# Substitutions in a minibinder against OsmC

The target was osmotically inducible protein OsmC from Candidatus Omnitrophota, possibly a single domain of it.

Target sequence: MNNLTVAYQGGIKFEAMAGKHNLTIDLPPEKGGTDAGMAPPDLFVASLGSCIGVYVVRYCQNAKIDAEGCVISLDWRLSDDKKSIAAVEVKVRLPKADPGPRARAILEAARSCLIHNTLHGGLNVDITLESAR

Starting minibinder: NGKYRMDEWGRFDALIYFSNYLEEQGIEFDEDLYEEYMREVRRFLRENEDATEEEFEAALAEIAERVVARYRRRNQ

Predicted structure:
Amino acid sequence: MNNLTVAYQGGIKFEAMAGKHNLTIDLPPEKGGTDAGMAPPDLFVASLGSCIGVYVVRYCQNAKIDAEGCVISLDWRLSDDKKSIAAVEVKVRLPKADPGPRARAILEAARSCLIHNTLHGGLNVDITLESAR
Amino acid sequence: NGKYRMDEWGRFDALIYFSNYLEEQGIEFDEDLYEEYMREVRRFLRENEDATEEEFEAALAEIAERVVARYRRRNQ
């Protein structure tokens, strides 16, 4: 079981901790935050983008395709009822290389990432409340 | 950490091997051909839960050869 904590820091800010690494999570002022960090939906989408990026870059390195300057661009939108993320569109840009016959394999590498597979599988989320006493 | 398991790593390792093999064989990467390959890789892992990394790598090679041989027969 992997462990990560998200600890309240006042206002509506949180600090996420995984091992020795951390980041600040906040909301923009129009949603009651102080814009001190990335908002939860952007963080969720960023985790997908970086996961895709790792697999694309590792594939490219193995295939001797220059991945320098690679950008994973993600556009996302809410569902009509605004209760969920309805769609994420992903573009992989390789400014230093023409992938040629490897283009389809690069896309398969992107689809191999853990986060992509999680979104297409079933994900159990179990929430419990632990009181002080 | 332990034994090799079918997960995103298995899919990634297989993709790397197969796409390199196809290039060596002068065959353009094709998603249907890759899925044919992956069906056999998944079968190997189901049938060989105790496989070592070396056994898995050998299986990737054997499966790639069979899949390409079938592909070539279909396209003669």

All structures and binding outcomes here were predicted by computation, and none was measured in an assay.

## Phenylalanine 29 to histidine, glutamate 31 to lysine

This design scored below the starting one and could not be placed reliably on the target. The binder's loop residue Phe29 had rested against target Arg104, Ala105 and Glu108, while Glu31, in helix 2, had formed a salt bridge with Arg104. A more polar ring and a reversed charge could each have disturbed this patch.

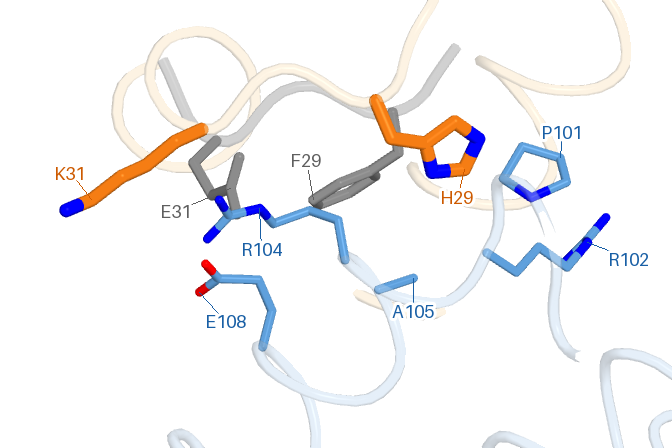
Phenylalanine 29 to histidine and glutamate 31 to lysine, with old side chains gray, new ones orange and target residues, including Arg104, Ala105 and Glu108, blue. In every panel, a dashed line is a polar contact in that particular model; some don't hold up in repeat predictions, and the text doesn't count them.

## Methionine 6 to arginine, glutamate 23 to leucine

These substitutions came out ahead in the prediction and were carried forward. Loop position 6 made no lasting contact with either side chain. In helix 1, Leu23 traded a salt bridge with target Arg102 for nonpolar contact with Pro101, and the binder's Glu28 and Phe29 backbone gained polar bonds to Arg104. The gain probably arose here, although neither substitution was tested alone.

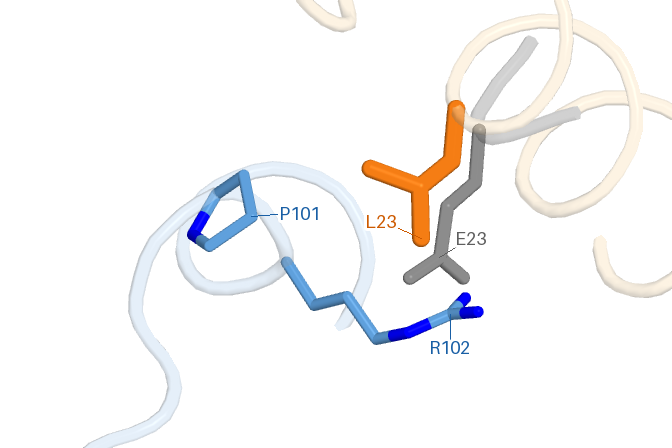
Glutamate 23 to leucine, beside target Pro101 and Arg102.

## Leucine 23 to methionine, glutamate 31 to aspartate

The design scored level with the best design so far and was not kept. Met23 reached both Pro101 and Arg102 of the target. The shorter Asp31 lost the Arg104 salt bridge and lay near the similarly charged target Glu108, and the newly gained bonds to Arg104 disappeared. Wider contact at position 23 may have offset these losses.

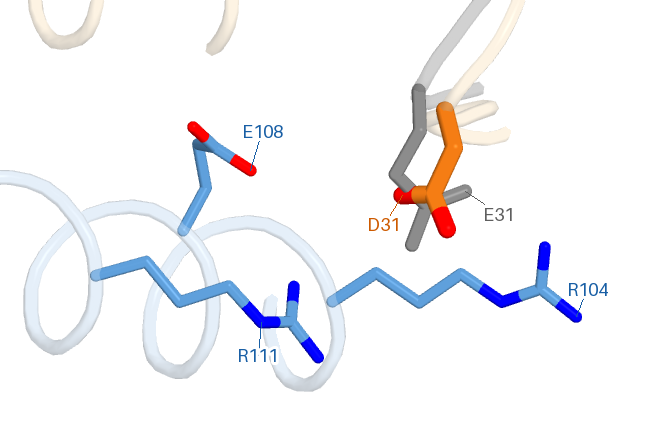
Glutamate 31 to aspartate, with target Arg104, Glu108 and Arg111.

## Phenylalanine 12 to aspartate, leucine 15 to tyrosine

This helix 1 pair came out far behind in the prediction, with no dependable binding mode. Phe12 had lain against target Tyr55, Arg58, Tyr59 and Ala109, and Leu15 against Glu108 and Ala109. Aspartate likely put a charge where a nonpolar surface was needed, and tyrosine may have been too bulky.

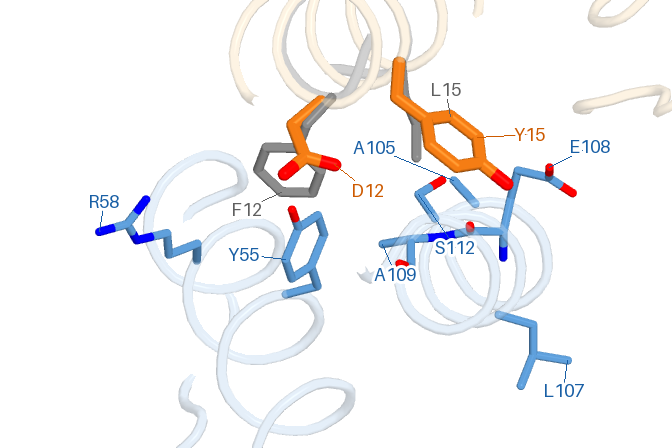
Phenylalanine 12 to aspartate and leucine 15 to tyrosine, overlaid on the earlier pose near target Tyr55, Arg58, Glu108 and Ala109.

## Asparagine 20 to histidine, phenylalanine 29 to tyrosine

The design scored far below the best design so far, and its placement was uncertain. Asn20, in helix 1, had hydrogen-bonded to target Asn62 and Arg102, a geometry that histidine might not reproduce. Tyr29 added a hydroxyl to the ring that had fitted against target Arg104, Ala105 and Glu108, where there may have been little room for it.

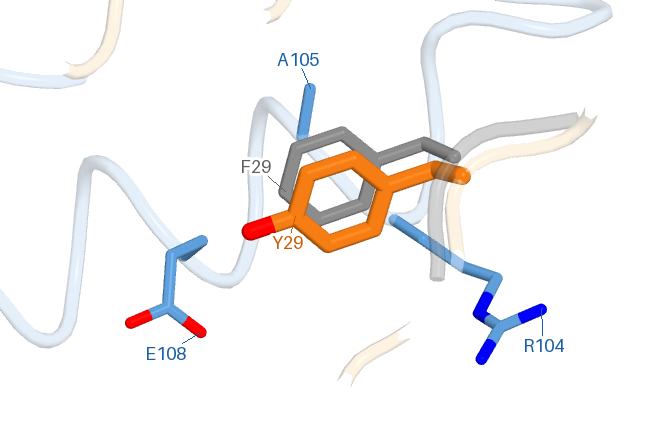
Phenylalanine 29 to tyrosine, overlaid on the earlier pose beside target Arg104, Ala105 and Glu108.

## Arginine 5 to lysine, glutamate 8 to proline

Predicted affinity was essentially unchanged, and these loop substitutions were not retained. Position 5 had no persistent contact before or after. Pro8 gave up the hydrogen bonds and packing that Glu8 had made with target Tyr55 and Leu114, suggesting that those contacts contributed little.

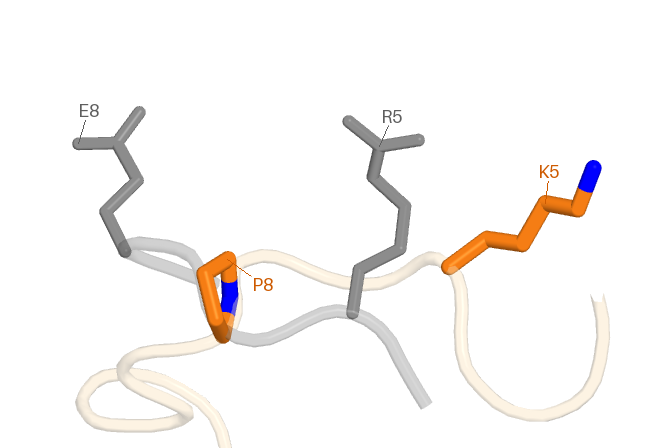
Glutamate 8 to proline and arginine 5 to lysine, with the old binder overlaid on the new pose and no target residue close enough to draw.

## Leucine 15 to arginine, aspartate 30 to histidine

This pair was expected to reduce affinity sharply, and no reliable complex emerged. Arginine put a long, charged side chain where Leu15 had met target Glu108 and Ala109. Histidine removed the loop acid that had paired with target Arg104. Either change could have been responsible.

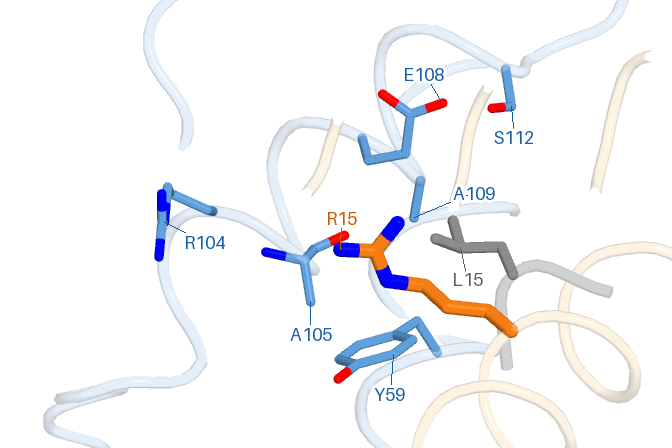
Leucine 15 to arginine, with target residues including Ala105, Glu108 and Ala109.

## Isoleucine 16 to tyrosine, asparagine 20 to aspartate

The design scored above its predecessor and became the best design so far. In helix 1, Ile16 had touched only target Asn62, whereas the larger Tyr16 covered Tyr59, Asn62 and Ala63 and hydrogen-bonded to the Asn62 backbone. Asp20 replaced hydrogen bonds to Asn62 and Arg102 with a salt bridge to Arg102. Both broader packing and complementary charge plausibly helped.

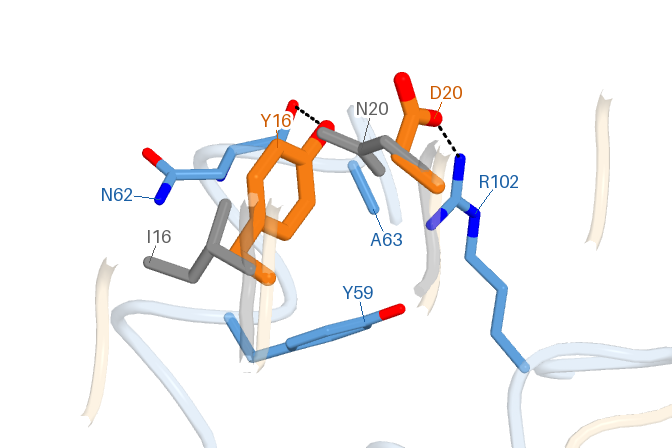
Isoleucine 16 to tyrosine and asparagine 20 to aspartate, with target Tyr59, Asn62, Ala63 and Arg102.

## Tryptophan 9 to glutamate, glutamate 28 to tryptophan

The prediction put this design far behind, without a well-defined position on the target. Trp9, in helix 1, had spread across target Val54, Tyr55 and Arg58, and loop residue Glu28 had paired with Arg104. The exchange removed both a broad aromatic surface and a favorable charge, so their costs could not be separated.

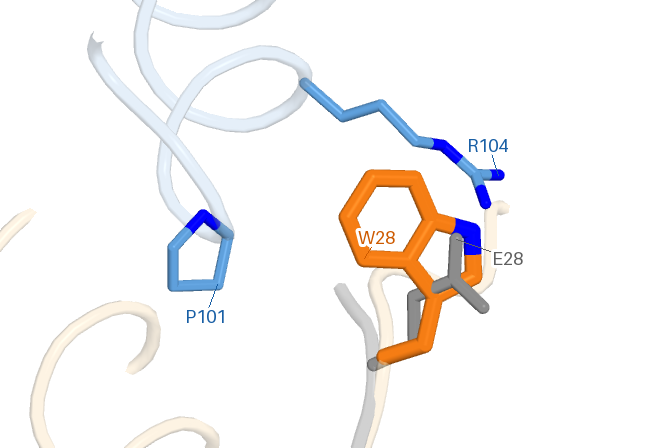
Glutamate 28 to tryptophan, overlaid on the earlier pose near target Pro101 and Arg104.

## Phenylalanine 29 to tyrosine, aspartate 30 to glutamate

Although chemically conservative, these loop substitutions scored far below the best design so far. Tyr29 kept contact with target Glu108 but left Arg104 and Ala105, and Glu30 did not maintain the Arg104 salt bridge. The binder's Glu31 also lost Arg104, and its Trp9 lost Tyr55. The loop appeared to depend on precise side-chain shape.

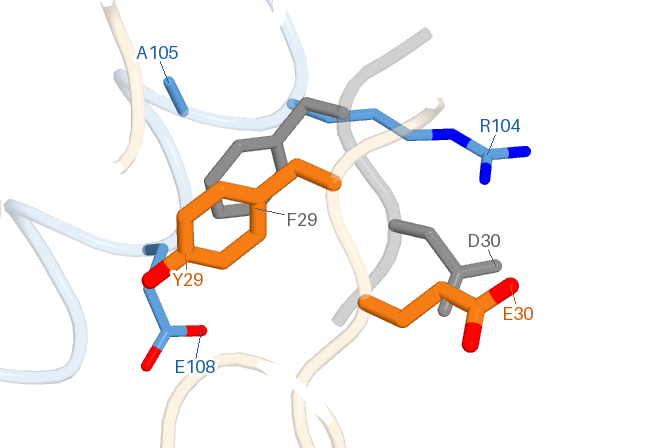
Phenylalanine 29 to tyrosine and aspartate 30 to glutamate, with target Arg104, Ala105 and Glu108.

## Glutamate 8 to aspartate, phenylalanine 29 to leucine

A large reduction in affinity was expected for this design. Asp8 kept the contact with target Tyr55 and added hydrogen bonds to it and to the Leu114 backbone. The smaller Leu29, however, lost contact with target Glu108 and its backbone bond to Arg104. The binder's Glu28 and Ser19 also lost their Arg104 salt bridge and Tyr59 packing, respectively. Removal of the ring seemed the likelier cause.

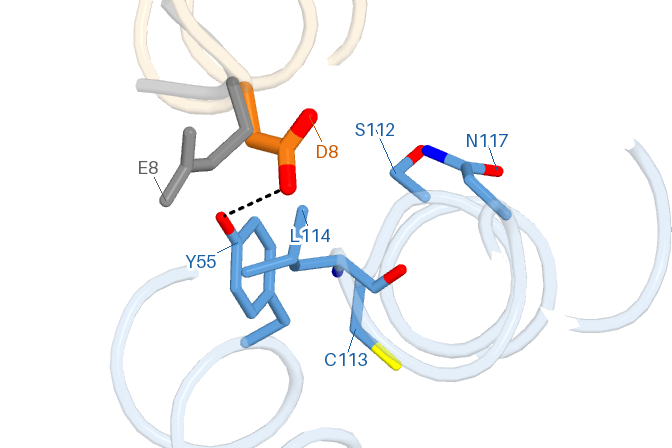
Glutamate 8 to aspartate, with target residues including Tyr55 and Leu114.

## Tyrosine 16 to threonine, leucine 23 to tyrosine

This design fell far behind in the prediction and could not be positioned with confidence. Threonine was probably too short to span target Tyr59, Asn62 and Ala63 as Tyr16 had. Tyr23 may also have crowded target Pro101, which had accommodated leucine and methionine.

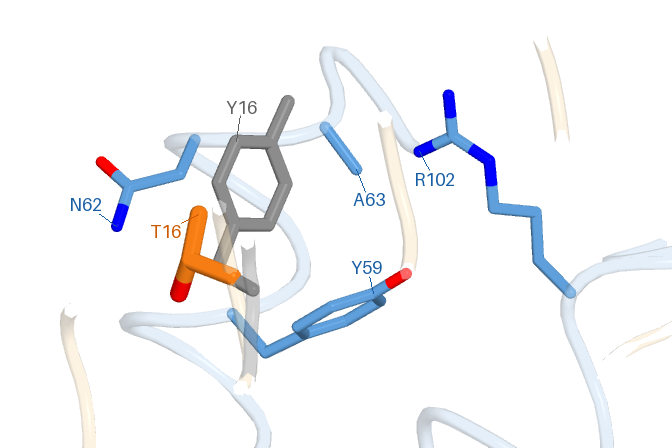
Tyrosine 16 to threonine, with target Tyr59, Asn62, Ala63 and Arg102.

## Leucine 15 to serine, leucine 23 to glutamate

These helix 1 substitutions scored far below the best design so far and yielded no trustworthy complex. Both removed nonpolar side chains, one from target Glu108 and Ala109 and the other from Pro101. Because the starting design had formed an interface with Glu23, the small, polar Ser15 was the stronger suspect.

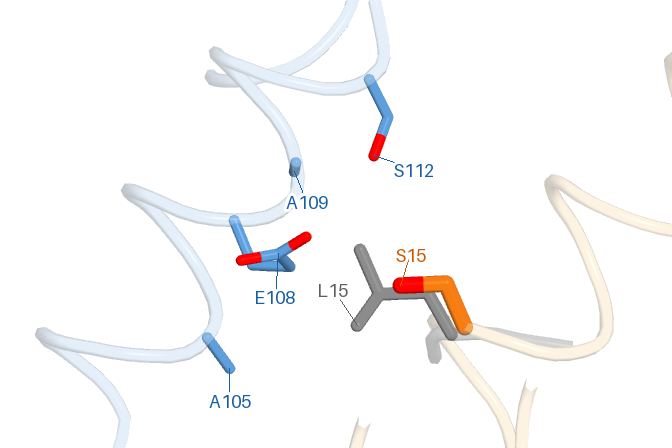
Leucine 15 to serine, overlaid on the earlier pose near target Ala105, Glu108, Ala109 and Ser112.

## Glycine 10 to threonine, arginine 11 to leucine

This pair was expected to enhance affinity and was carried forward. Arg11 had only grazed target Asn117, and neither new helix 1 residue touched the target consistently. Nearby, the binder's Glu8 gained a backbone hydrogen bond to target Tyr55, and Phe12 regained contact with Ala109. Direct contacts did not explain the result, although replacing a flexible glycine may have steadied the helix.

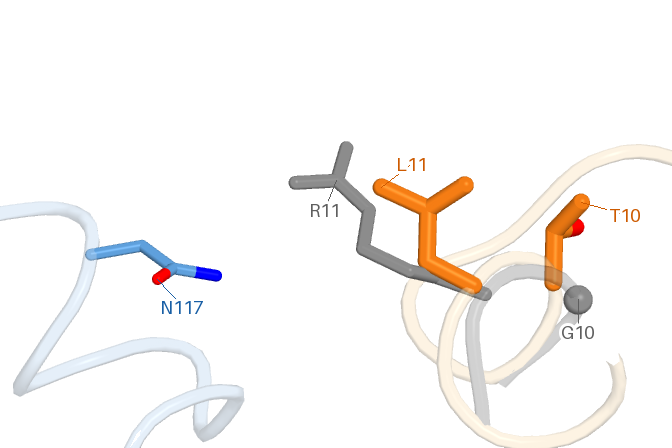
Arginine 11 to leucine and glycine 10 to threonine, near target Asn117.

## Glutamate 8 to alanine, aspartate 13 to tyrosine

The design came out behind in the prediction. Ala8 lost the backbone hydrogen bond and only brushed target Tyr55, while Tyr13, in helix 1, gave up a salt bridge with Arg58 and found no replacement. The binder's Phe12 lost Ala109, though Glu31 gained a salt bridge with target Arg111. Since proline had been tolerated at position 8, losing Asp13 probably mattered more.

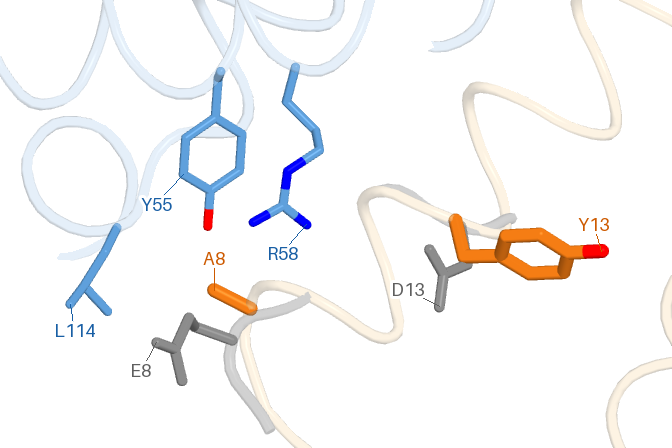
Glutamate 8 to alanine and aspartate 13 to tyrosine, with target Tyr55, Arg58 and Leu114.

## Glutamate 8 to glycine, tyrosine 16 to leucine

These substitutions were expected to reduce affinity greatly. Gly8 kept only marginal contact with target Tyr55 and may have loosened the loop. Leu16 still met target Tyr59 and Asn62 but lacked the reach to Ala63 and the hydrogen bond to the Asn62 backbone, which likely contributed to the decline.

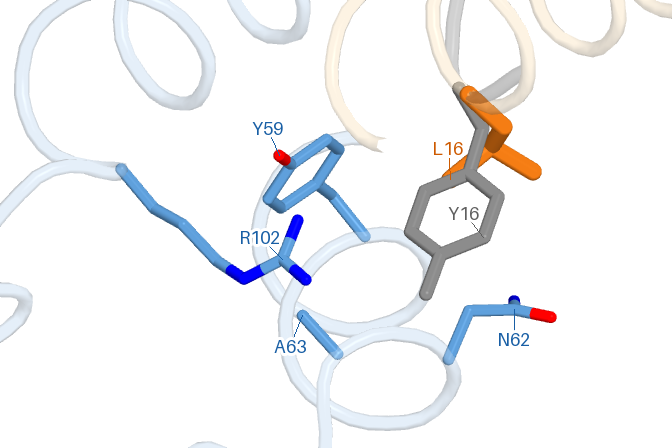
Tyrosine 16 to leucine, with target Tyr59, Asn62, Ala63 and Arg102.

## The final design and the target's preferences

The best design overall carried Arg6, Thr10, Leu11, Tyr16, Asp20 and Leu23. It scored far above the starting design, and its interface was predicted with confidence.

Final sequence: NGKYRRDEWTLFDALYYFSDYLLEQGIEFDEDLYEEYMREVRRFLRENEDATEEEFEAALAEIAERVVARYRRRNQ

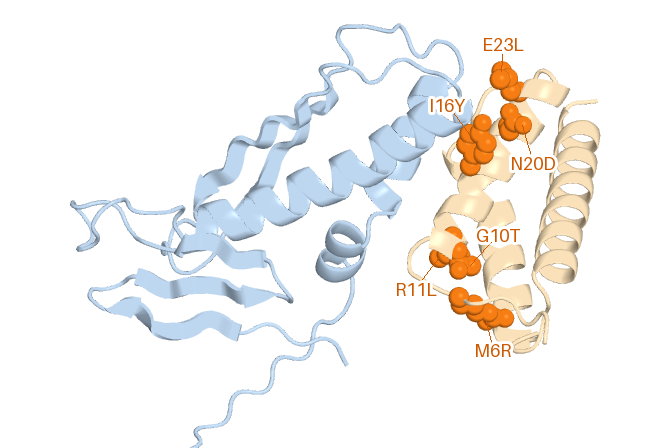
The final complex, with the target pale blue, the binder pale orange and side chains that differ from the start as orange spheres.

Because substitutions came in pairs, preferences at single positions remained inferences. Along binder helix 1, the predictions favored aromatic Trp9 and Phe12 against the target helix bearing Tyr55, Arg58 and Tyr59, and Tyr16 reaching Asn62 and Ala63. They favored medium-sized nonpolar residues at position 15, against target Ala109, and at position 23, against Pro101. In the following loop, phenylalanine appeared best suited to position 29, against target Arg104, Ala105 and Glu108.

Around this core, the predictions favored binder acids facing target arginines: Asp13 for Arg58, Asp20 for Arg102, and Glu28, Asp30 and Glu31 for Arg104. They disfavored designs that put charge at positions 9, 12 or 15, shrank Tyr16, reversed the charge at position 31, or replaced Leu15 or Phe29 with any residue tried.